Fitting a minibinder to a DUF2089 protein from Enterococcus

How can a small protein cover an oily helical surface that has charged side chains along its edges? Burying nonpolar groups is favorable, but stripping water from a charge is costly unless it finds a partner. This is the problem posed by a site on a DUF2089 domain-containing protein from Enterococcus. All structures and binding effects described here are computed, not measured.

The target sequence is: MKKEGVPRWILDLNEQEMEFVKSFLLSSGSIKELAGEYSLSYPTVRKRLDKLIQKIQVSERKDNDQVVKLIHQLEREGKIDRTIAKTVVNEYSKSLNCLLVD

The starting binder, 85 residues long, is: SNSEKELEEILEEMLERFEERMRRKFERRAEDGGEDADVSERIRKTLIRIMKKIMRILVAANGGDSERVIDVAEELAEAFLDRFA

Backbone model:
């Protein structure tokens, strides 16, 4: 029921990643507190955070990309069905992510 | 069928036009912006490959409705050019 309004970047995170986001917010963005909570070094927590940020950025690019938006608009107009729209978005986004990751 | 053959020919012409437009835009960017020519070429080739794959998907899914496939392919090609050029 509630999935209809949930941003894609949230849906793309697994349970462990969601717990990490929650802990980061509860620490008010303190990497030091997060490192203590996870019993990890600061660099290790920093690396996990950077990787998660990149994953969220990829998900948001998919949702906000004008080509992806057009594909979904074409789906709403009935010009392509949902299965085809998903396939095209996936192929486009996967290839685009490889290009934009430097 | 003749209709399917005509569709493939139209899409091939669209793809050729798309490739030429991408080539011209990326060449101008390399001249004006000082962008790395190797990076620009890799991006251009990847975008052309993506467009080819999408066109194949559209034909496989909707090949019986040539007008729809052509319309969708044209809109996507313009969106690619707007997004990356």
């Amino acid at each position: 029921m509630k999935k209809e309004g949930v941003p894609r970047w949230i849906l793309d995170l697994n349970e462990q990643e969601m717990e990490f986001v929650k802990s980061f917010l509860l620490s008010s963005g303190s990497i030091k507190e997060l490192a203590g909570e996870y019993s990890l070094s600061y660099p290790t927590v920093r690396k996990r955070l950077d990787k998660l940020i990149q994953k969220i950025q990829v998900s948001e690019r998919k949702d906000n990309d004008q080509v992806v938006k057009l594909i979904h608009q074409l789906e709403r107009e009935g010009k392509i069905d949902r299965t085809i729209a998903k396939t095209v978005v996936n192929e486009y986004s996967k290839s685009l992510n490889c290009l934009l990751v430097d | 069928s003749n209709s399917e053959k005509e569709l493939e020919e139209i899409l091939e012409e669209m793809l050729e036009r798309f490739e030429e437009r991408m080539r011209r835009k990326f060449e101008r960017r390399a001249e004006d912006g000082g962008e790395d020519a190797d990076v620009s070429e890799r991006i251009r080739k990847t975008l052309i490959r993506i467009m080819k794959k999408i066109m194949r998907i559209l034909v496989a899914a909707n090949g019986g409705d040539s007008e729809r496939v052509i319309d969708v392919a044209e809109e996507l090609a313009e969106a690619f050019l707007d997004r990356f050029a």

The binder faces the target with its second and third helices. Each variant carries mutations in the running best, initially the starting binder, and is compared with it.

Binder Phe84, on helix 3, rests against target Tyr92 and Leu96. In which direction does F84V push predicted binding? Downward, and the running best stands. The variant has no reliably modelled placement on the target, so its contacts cannot be read. A short, branched valine probably cannot fill the space of the aromatic ring.

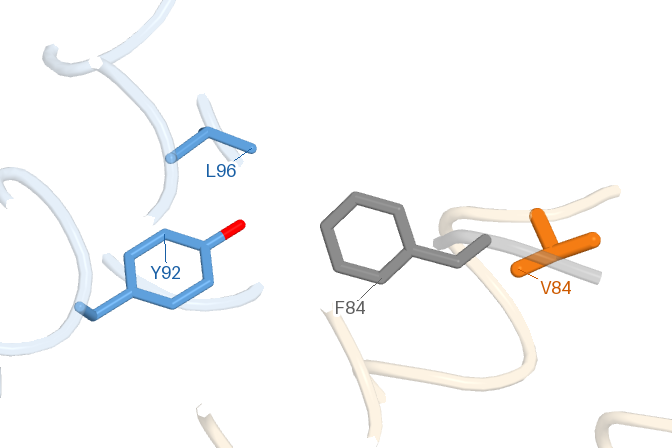
F84V beside target Tyr92 and Leu96, with the old side chain gray, the new one orange and target residues blue, as in all close-ups. Throughout, dashed lines are the polar contacts of just the one model drawn; the text follows the consensus of the predictions, so the two can differ.

Binder Val39, on helix 2, has no lasting target contact, while Ala79, on helix 3, grazes target Gln66, Val67 and Leu70. How does predicted affinity change with V39R+A79G? It rises, and both mutations enter the running best. Arg39 brushes target Leu99 and Leu100, and Gly79 stays lightly against Val67 and Leu70. Binder Glu75 and Leu76 now pack against target Leu74, although Leu76 leaves Ile71. Removing a methyl group may let helix 3 settle differently, but neither mutation can be credited alone.

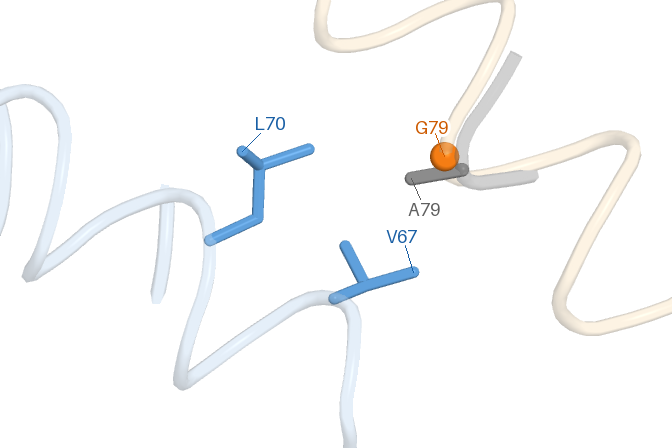
A79G with target Val67 and Leu70.

On helix 3, binder Asp71 forms a salt bridge with target Lys79, and Phe84 lies against target Tyr92 and Leu96. Does D71L+F84L make a weaker predicted binder? Yes, a much weaker one, and it is set aside. No trustworthy complex emerges. Losing a charge pair and an aromatic ring could each matter, and their shares cannot be separated.

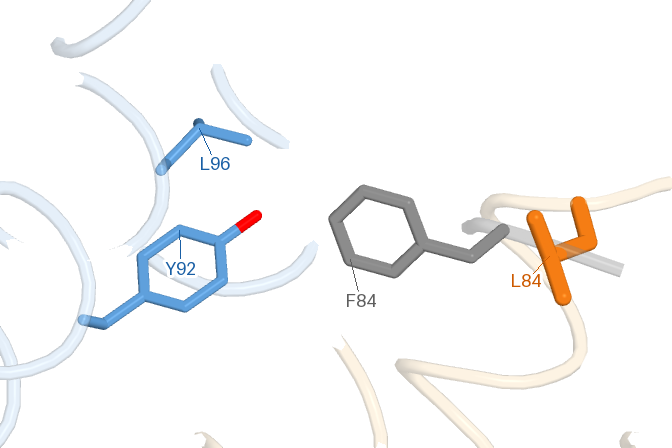
F84L with target Tyr92 and Leu96.

Which way does F84M, replacing the binder ring that meets target Tyr92 and Leu96, move predicted binding? Downward, so Phe84 stays. Met84 keeps no steady hold on the target, and a new hydrogen bond from binder Arg83 to target Tyr92 does not compensate. Together with valine and leucine, this suggests that the spot favors a broad, rigid ring over an aliphatic chain.

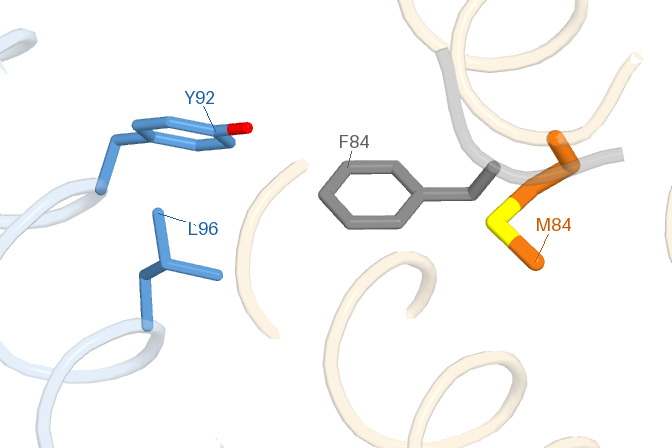
F84M with target Tyr92 and Leu96.

Binder Leu58, on helix 2, only skims target Ile80 and Ile84. What happens to predicted affinity with L58S? It falls sharply, and the leucine is kept. Ser58 makes no consistent target contact. So small a loss of contact hardly explains the result; perhaps leucine also supports the binder's own helical packing, which a small polar serine would do poorly.

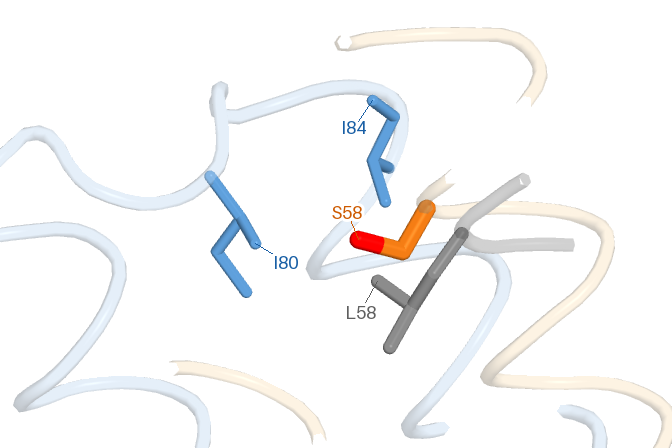
L58S with target Ile80 and Ile84.

In the middle of helix 2, binder Ile50 touches target Tyr92 and Ser95, and Ile54 touches target Val88. Is I50Y+I54M expected to weaken binding? Yes, and the pair is dropped. Tyr50 retains Ser95 but loses Tyr92, which Met54 now reaches along with Val88. Binder Leu76 shifts from target Leu70 to Ile71. The bulkier pair may seat the helices less well, though either mutation could be responsible.

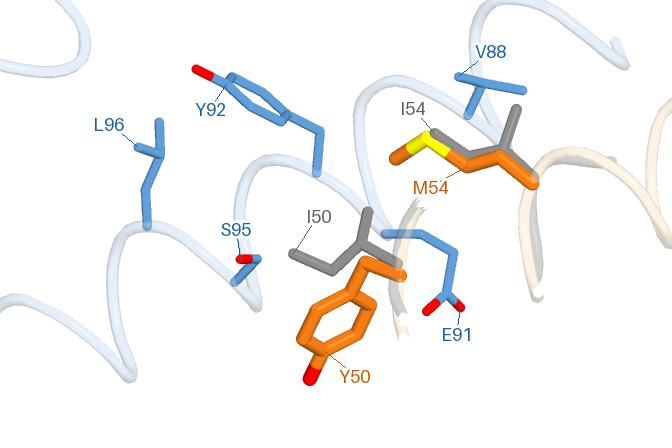
I50Y+I54M with target Val88, Glu91, Tyr92, Ser95 and Leu96.

Binder Ile50 sits on target Tyr92 and Ser95, while Arg83, on helix 3, pairs with target Asp65 and leans on Val67. Where does I50R+R83Y take predicted binding? It stays about level, and the running best is unchanged. Arg50 forms a salt bridge and a backbone hydrogen bond with target Glu91, while binder Lys53 loses its bridge to that residue. Tyr83 lies along target Asp65, Gln66 and Val67. Binder Leu47, Ile54 and Ile57 gain packing, but Phe84 loses target Leu96. Gains and losses may roughly cancel.

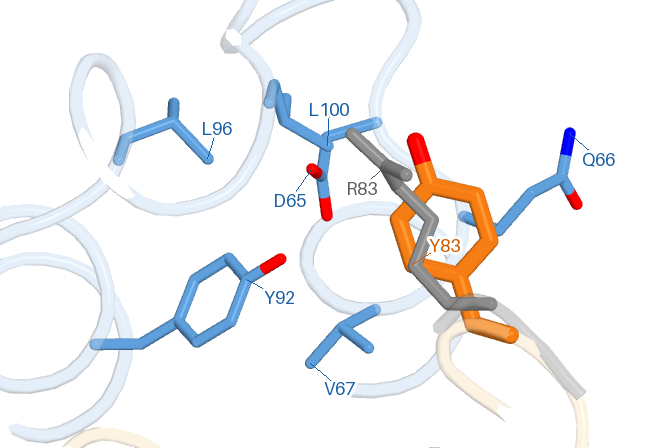
R83Y with target Asp65, Gln66, Val67 and Tyr92.

Binder Ile57, on helix 2, contacts target Thr87, and Arg83 contacts target Asp65 and Val67. How does predicted affinity respond to I57Q+R83H? It drops steeply, and neither mutation is kept. The variant's position on the target is uncertain. Glutamine brings a polar amide to a packing position, and histidine is shorter than arginine and mostly uncharged. Either might hurt, although the Tyr83 variant managed without a charge there.

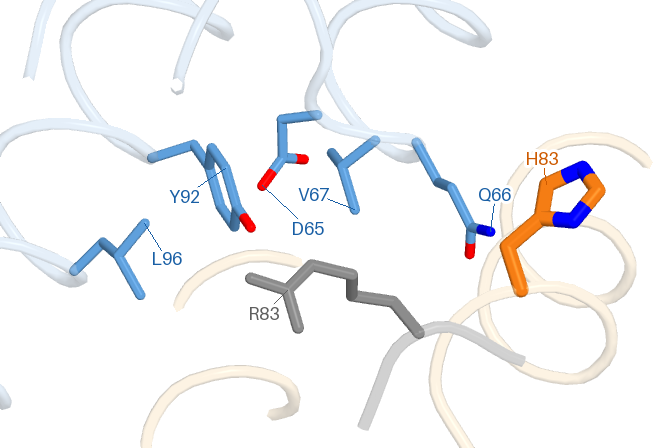
R83H with target Asp65, Gln66, Val67 and Tyr92.

Binder Ile54 packs against target Val88. Does I54T weaken the predicted interaction? No, it is about equivalent, and the running best stands. Thr54 still meets Val88, plausibly because it keeps isoleucine's branched shape. Binder Leu47 gains target Leu96, while binder Ile57 and Phe84 lose target Thr87 and Tyr92, respectively.

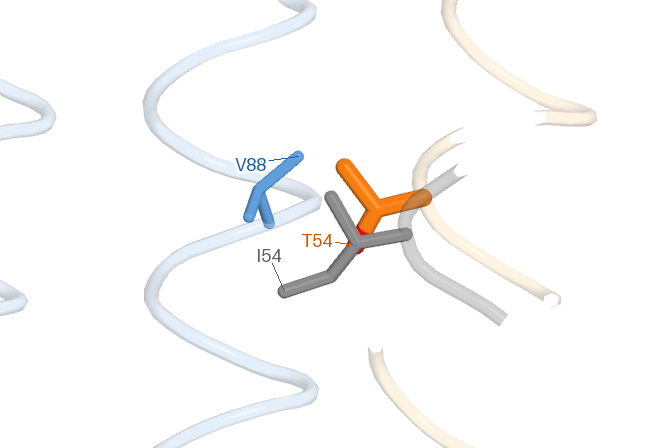
I54T with target Val88.

Binder Ala61, late in helix 2, touches target Ile84. In which direction does A61N push predicted binding? Neither way to speak of, so alanine stays. Asn61 touches the same isoleucine and gains no hydrogen bond to the target. There appears to be room for a modestly larger, polar group, but no reward for it.

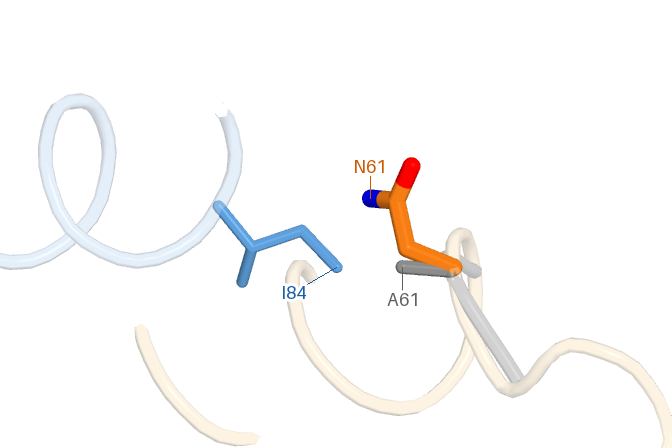
A61N with target Ile84.

Binder Gly79 lies lightly against target Val67 and Leu70, and Arg83, a helical turn away, bridges to target Asp65 and touches Val67. What does G79N+R83N do to predicted affinity? It lowers it greatly, and the variant is discarded. No dependable binding arrangement is found. Asn79 may crowd a close approach to nonpolar residues, or Asn83 may lack the reach of arginine and tyrosine.

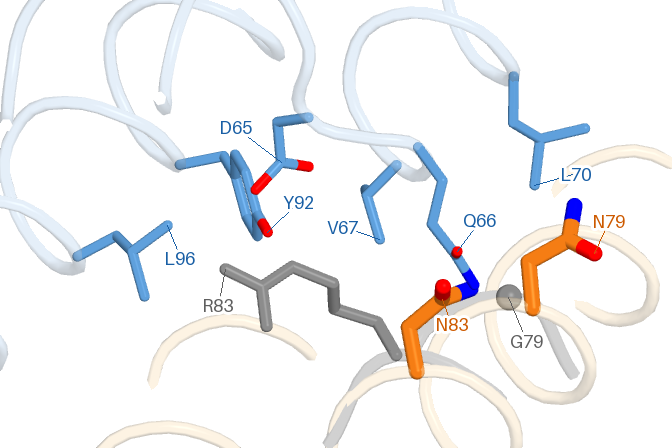
G79N+R83N laid onto the earlier design's pose, with target Asp65, Gln66, Val67 and Leu70.

Binder Arg68, early in helix 3, packs against target Lys79. Would R68L be predicted to bind more weakly? No, about equally, and it is not adopted. Leu68 also meets Lys79, while binder Ile57 loses target Thr87. The contact probably relies on the hydrocarbon part of the side chain, which both residues supply.

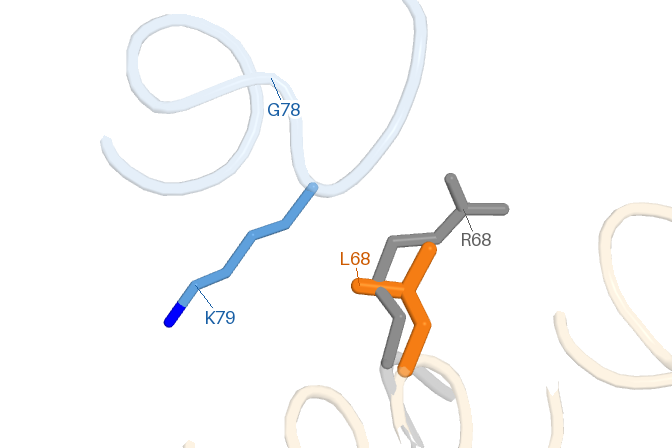
R68L with target Gly78 and Lys79.

Binder Glu4, on helix 1, makes no regular target contact, and Thr46, on helix 2, rests on target Leu99. Which way does E4V+T46V shift predicted binding? It stays put, as does the running best. Val4 remains out of contact, and Val46 adds target Ser95 while keeping Leu99. Valine and threonine are nearly the same shape, which may be what matters here.

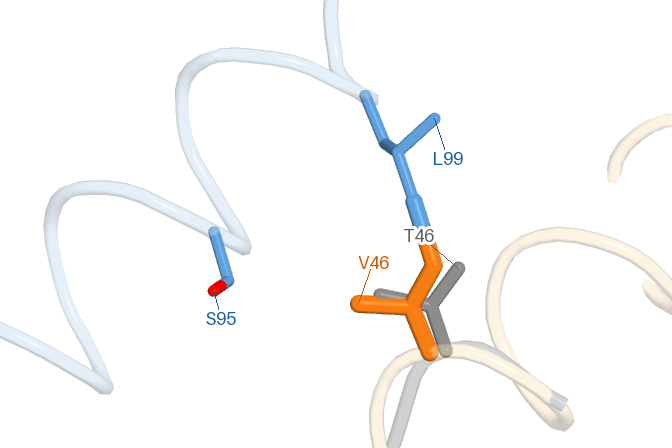
T46V with target Ser95 and Leu99.

Binder Asn62, at the end of helix 2, has no persistent target contact. How does predicted affinity change with N62Y? It rises, and this variant becomes the running best. Tyr62 packs against target Ile80 and Ile84 and hydrogen bonds to Asp81, including its backbone, although binder Arg68 loses target Lys79. Tyrosine seems suited to this mixed patch, offering a ring to the isoleucines and a hydroxyl to the polar loop.

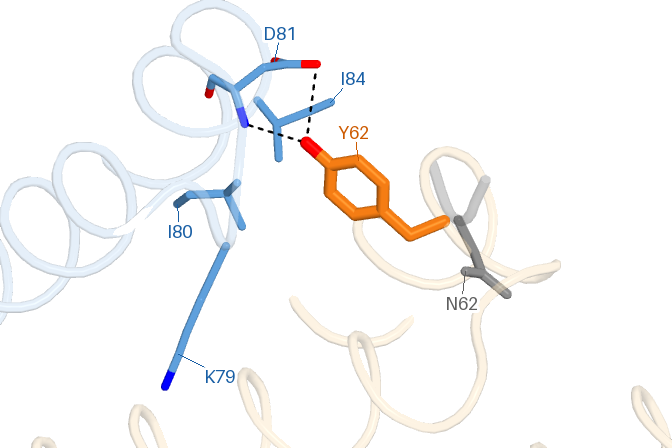
N62Y with target Lys79, Ile80, Asp81 and Ile84.

Binder Lys5, on helix 1, does not steadily touch the target, whereas Lys53, on helix 2, forms a salt bridge with target Glu91. Does K5R+K53R weaken predicted binding? No, it is much the same, and the lysines stay. Arg5 remains uninvolved and Arg53 keeps the bridge, suggesting that either positive side chain serves.

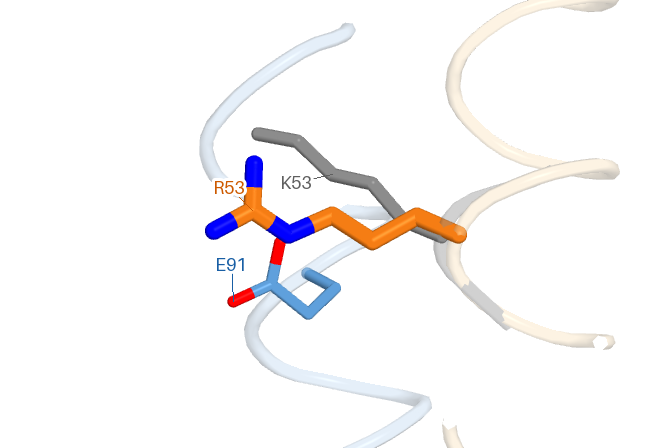
K53R with target Glu91.

Binder Ile50 contacts target Tyr92 and Ser95. Binder Glu75, on helix 3, packs against target Leu74 and pairs with Lys79, but also lies near the negative Glu77. In which direction does I50L+E75R push predicted binding? Upward, and both mutations join the running best. Leu50 packs against target Glu91 and Tyr92. Arg75 keeps Leu74 and trades the Lys79 bridge for one with Glu77. Binder Arg42 gains hydrogen bonds to the backbone of target Cys98 and Val101, and binder Leu47 reaches target Leu99. Turning repulsion into attraction is a plausible reason, but repacking along helix 2 could contribute too.

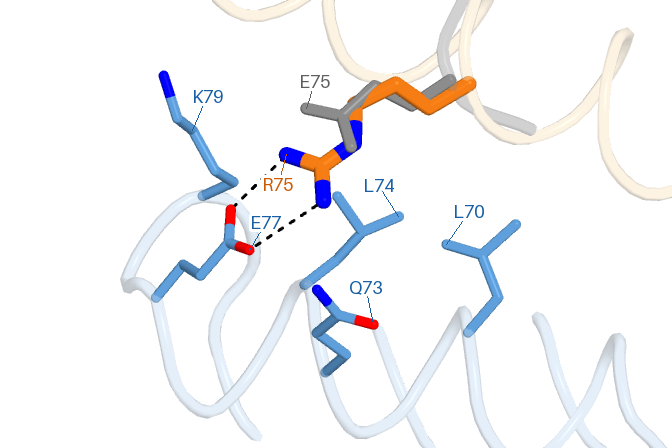
E75R with target Leu70, Gln73, Leu74, Glu77 and Lys79.

Binder Glu16, on helix 1, has no stable target contact, and Thr46 touches target Leu99. What becomes of predicted affinity with E16P+T46V? It holds steady, and neither mutation is carried forward. Pro16 stays out of contact and Val46 keeps Leu99. Binder Arg39 gains a salt bridge to target Asp102, while binder Arg68 slips off target Lys79. Proline usually disrupts helices, so this outcome is no assurance that the fold would be stable.

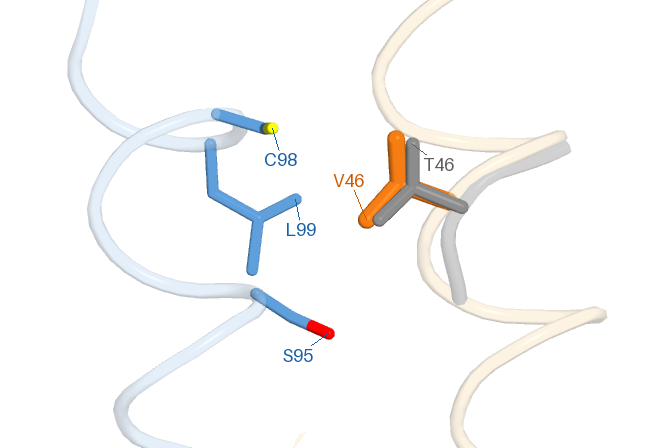
T46V with target Ser95, Cys98 and Leu99.

Binder Val72, on helix 3, packs against target Lys79 and Ile80. Is V72E a weaker binder in the prediction? Yes, far weaker, and valine is retained. The complex cannot be modelled with confidence. Although a lysine is nearby, glutamate would probably have to shed water against the nonpolar Ile80, and it would add negative charge beside binder Asp71.

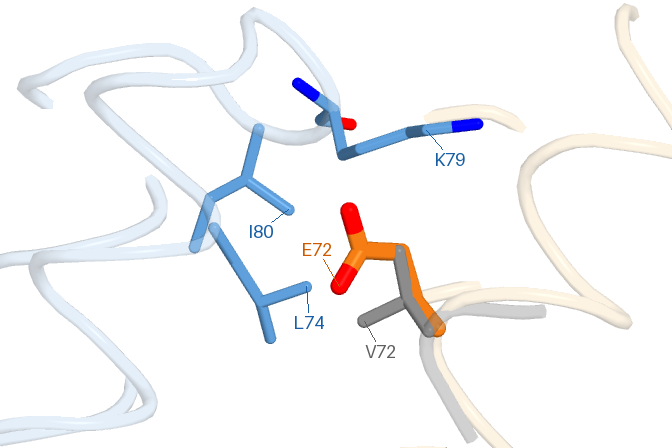
V72E laid onto the earlier design's pose, with target Leu74, Lys79 and Ile80.

Binder Arg42, on helix 2, hydrogen bonds to the backbone of target Cys98 and Val101. Where does R42K move predicted binding? Essentially nowhere, and arginine stays. Lys42 loses those bonds and only brushes Cys98. Bonds at the target's exposed tail may be worth little because water can replace them.

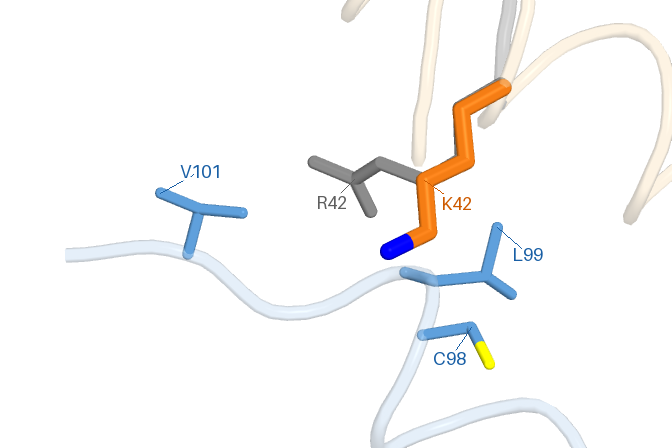
R42K with target Cys98, Leu99 and Val101.

The best design overall carries V39R+I50L+N62Y+E75R+A79G. It is predicted to bind far better than the starting binder, and its interface is modelled with confidence.

Its sequence is: SNSEKELEEILEEMLERFEERMRRKFERRAEDGGEDADRSERIRKTLIRLMKKIMRILVAAYGGDSERVIDVAERLAEGFLDRFA

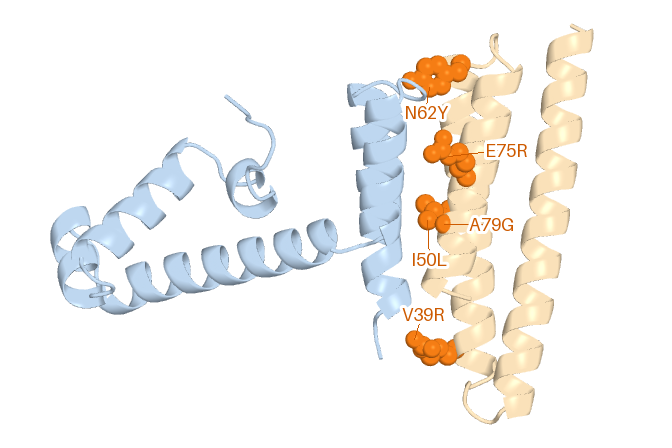
The whole final complex, with the target pale blue, the binder pale orange and side chains that differ from the start as orange spheres.

What, then, does this target want? The predictions favor a largely nonpolar face across two helices. On binder helix 3, that means aromatic Phe84 against target Tyr92, Leu96 and Leu99, and compact Val72 against target Lys79 and Ile80. Binder Leu76 and Phe80 pack between them, though neither was varied. On helix 2, binder Leu50, Ile54 and Ile57 follow the target helix from Tyr92 back to Ile84, and Leu58 is worth keeping despite its slight contact. Binder Tyr62 is the clearest single gain, matching target Ile80, Ile84 and Asp81 with a ring and a hydroxyl.

Around that face, the favored design complements the target's charges: binder Lys53 with target Glu91, Asp71 with Lys79, Arg75 with Glu77, and Arg83 with Asp65. It also leaves room at binder position 79 with glycine. The support for Gly79 and Arg75, as for Arg39 and Leu50, comes only from paired mutations. Binder positions 42, 46, 53, 54, 61 and 68 tolerate some substitution without predicted gain.

The predictions argue against an aliphatic replacement for binder Phe84, serine at 58 and glutamate at 72. With less certainty about which partner is to blame, they also disfavor enlarging 50 and 54 together, and shortening 83 while placing a polar amide at 57 or 79.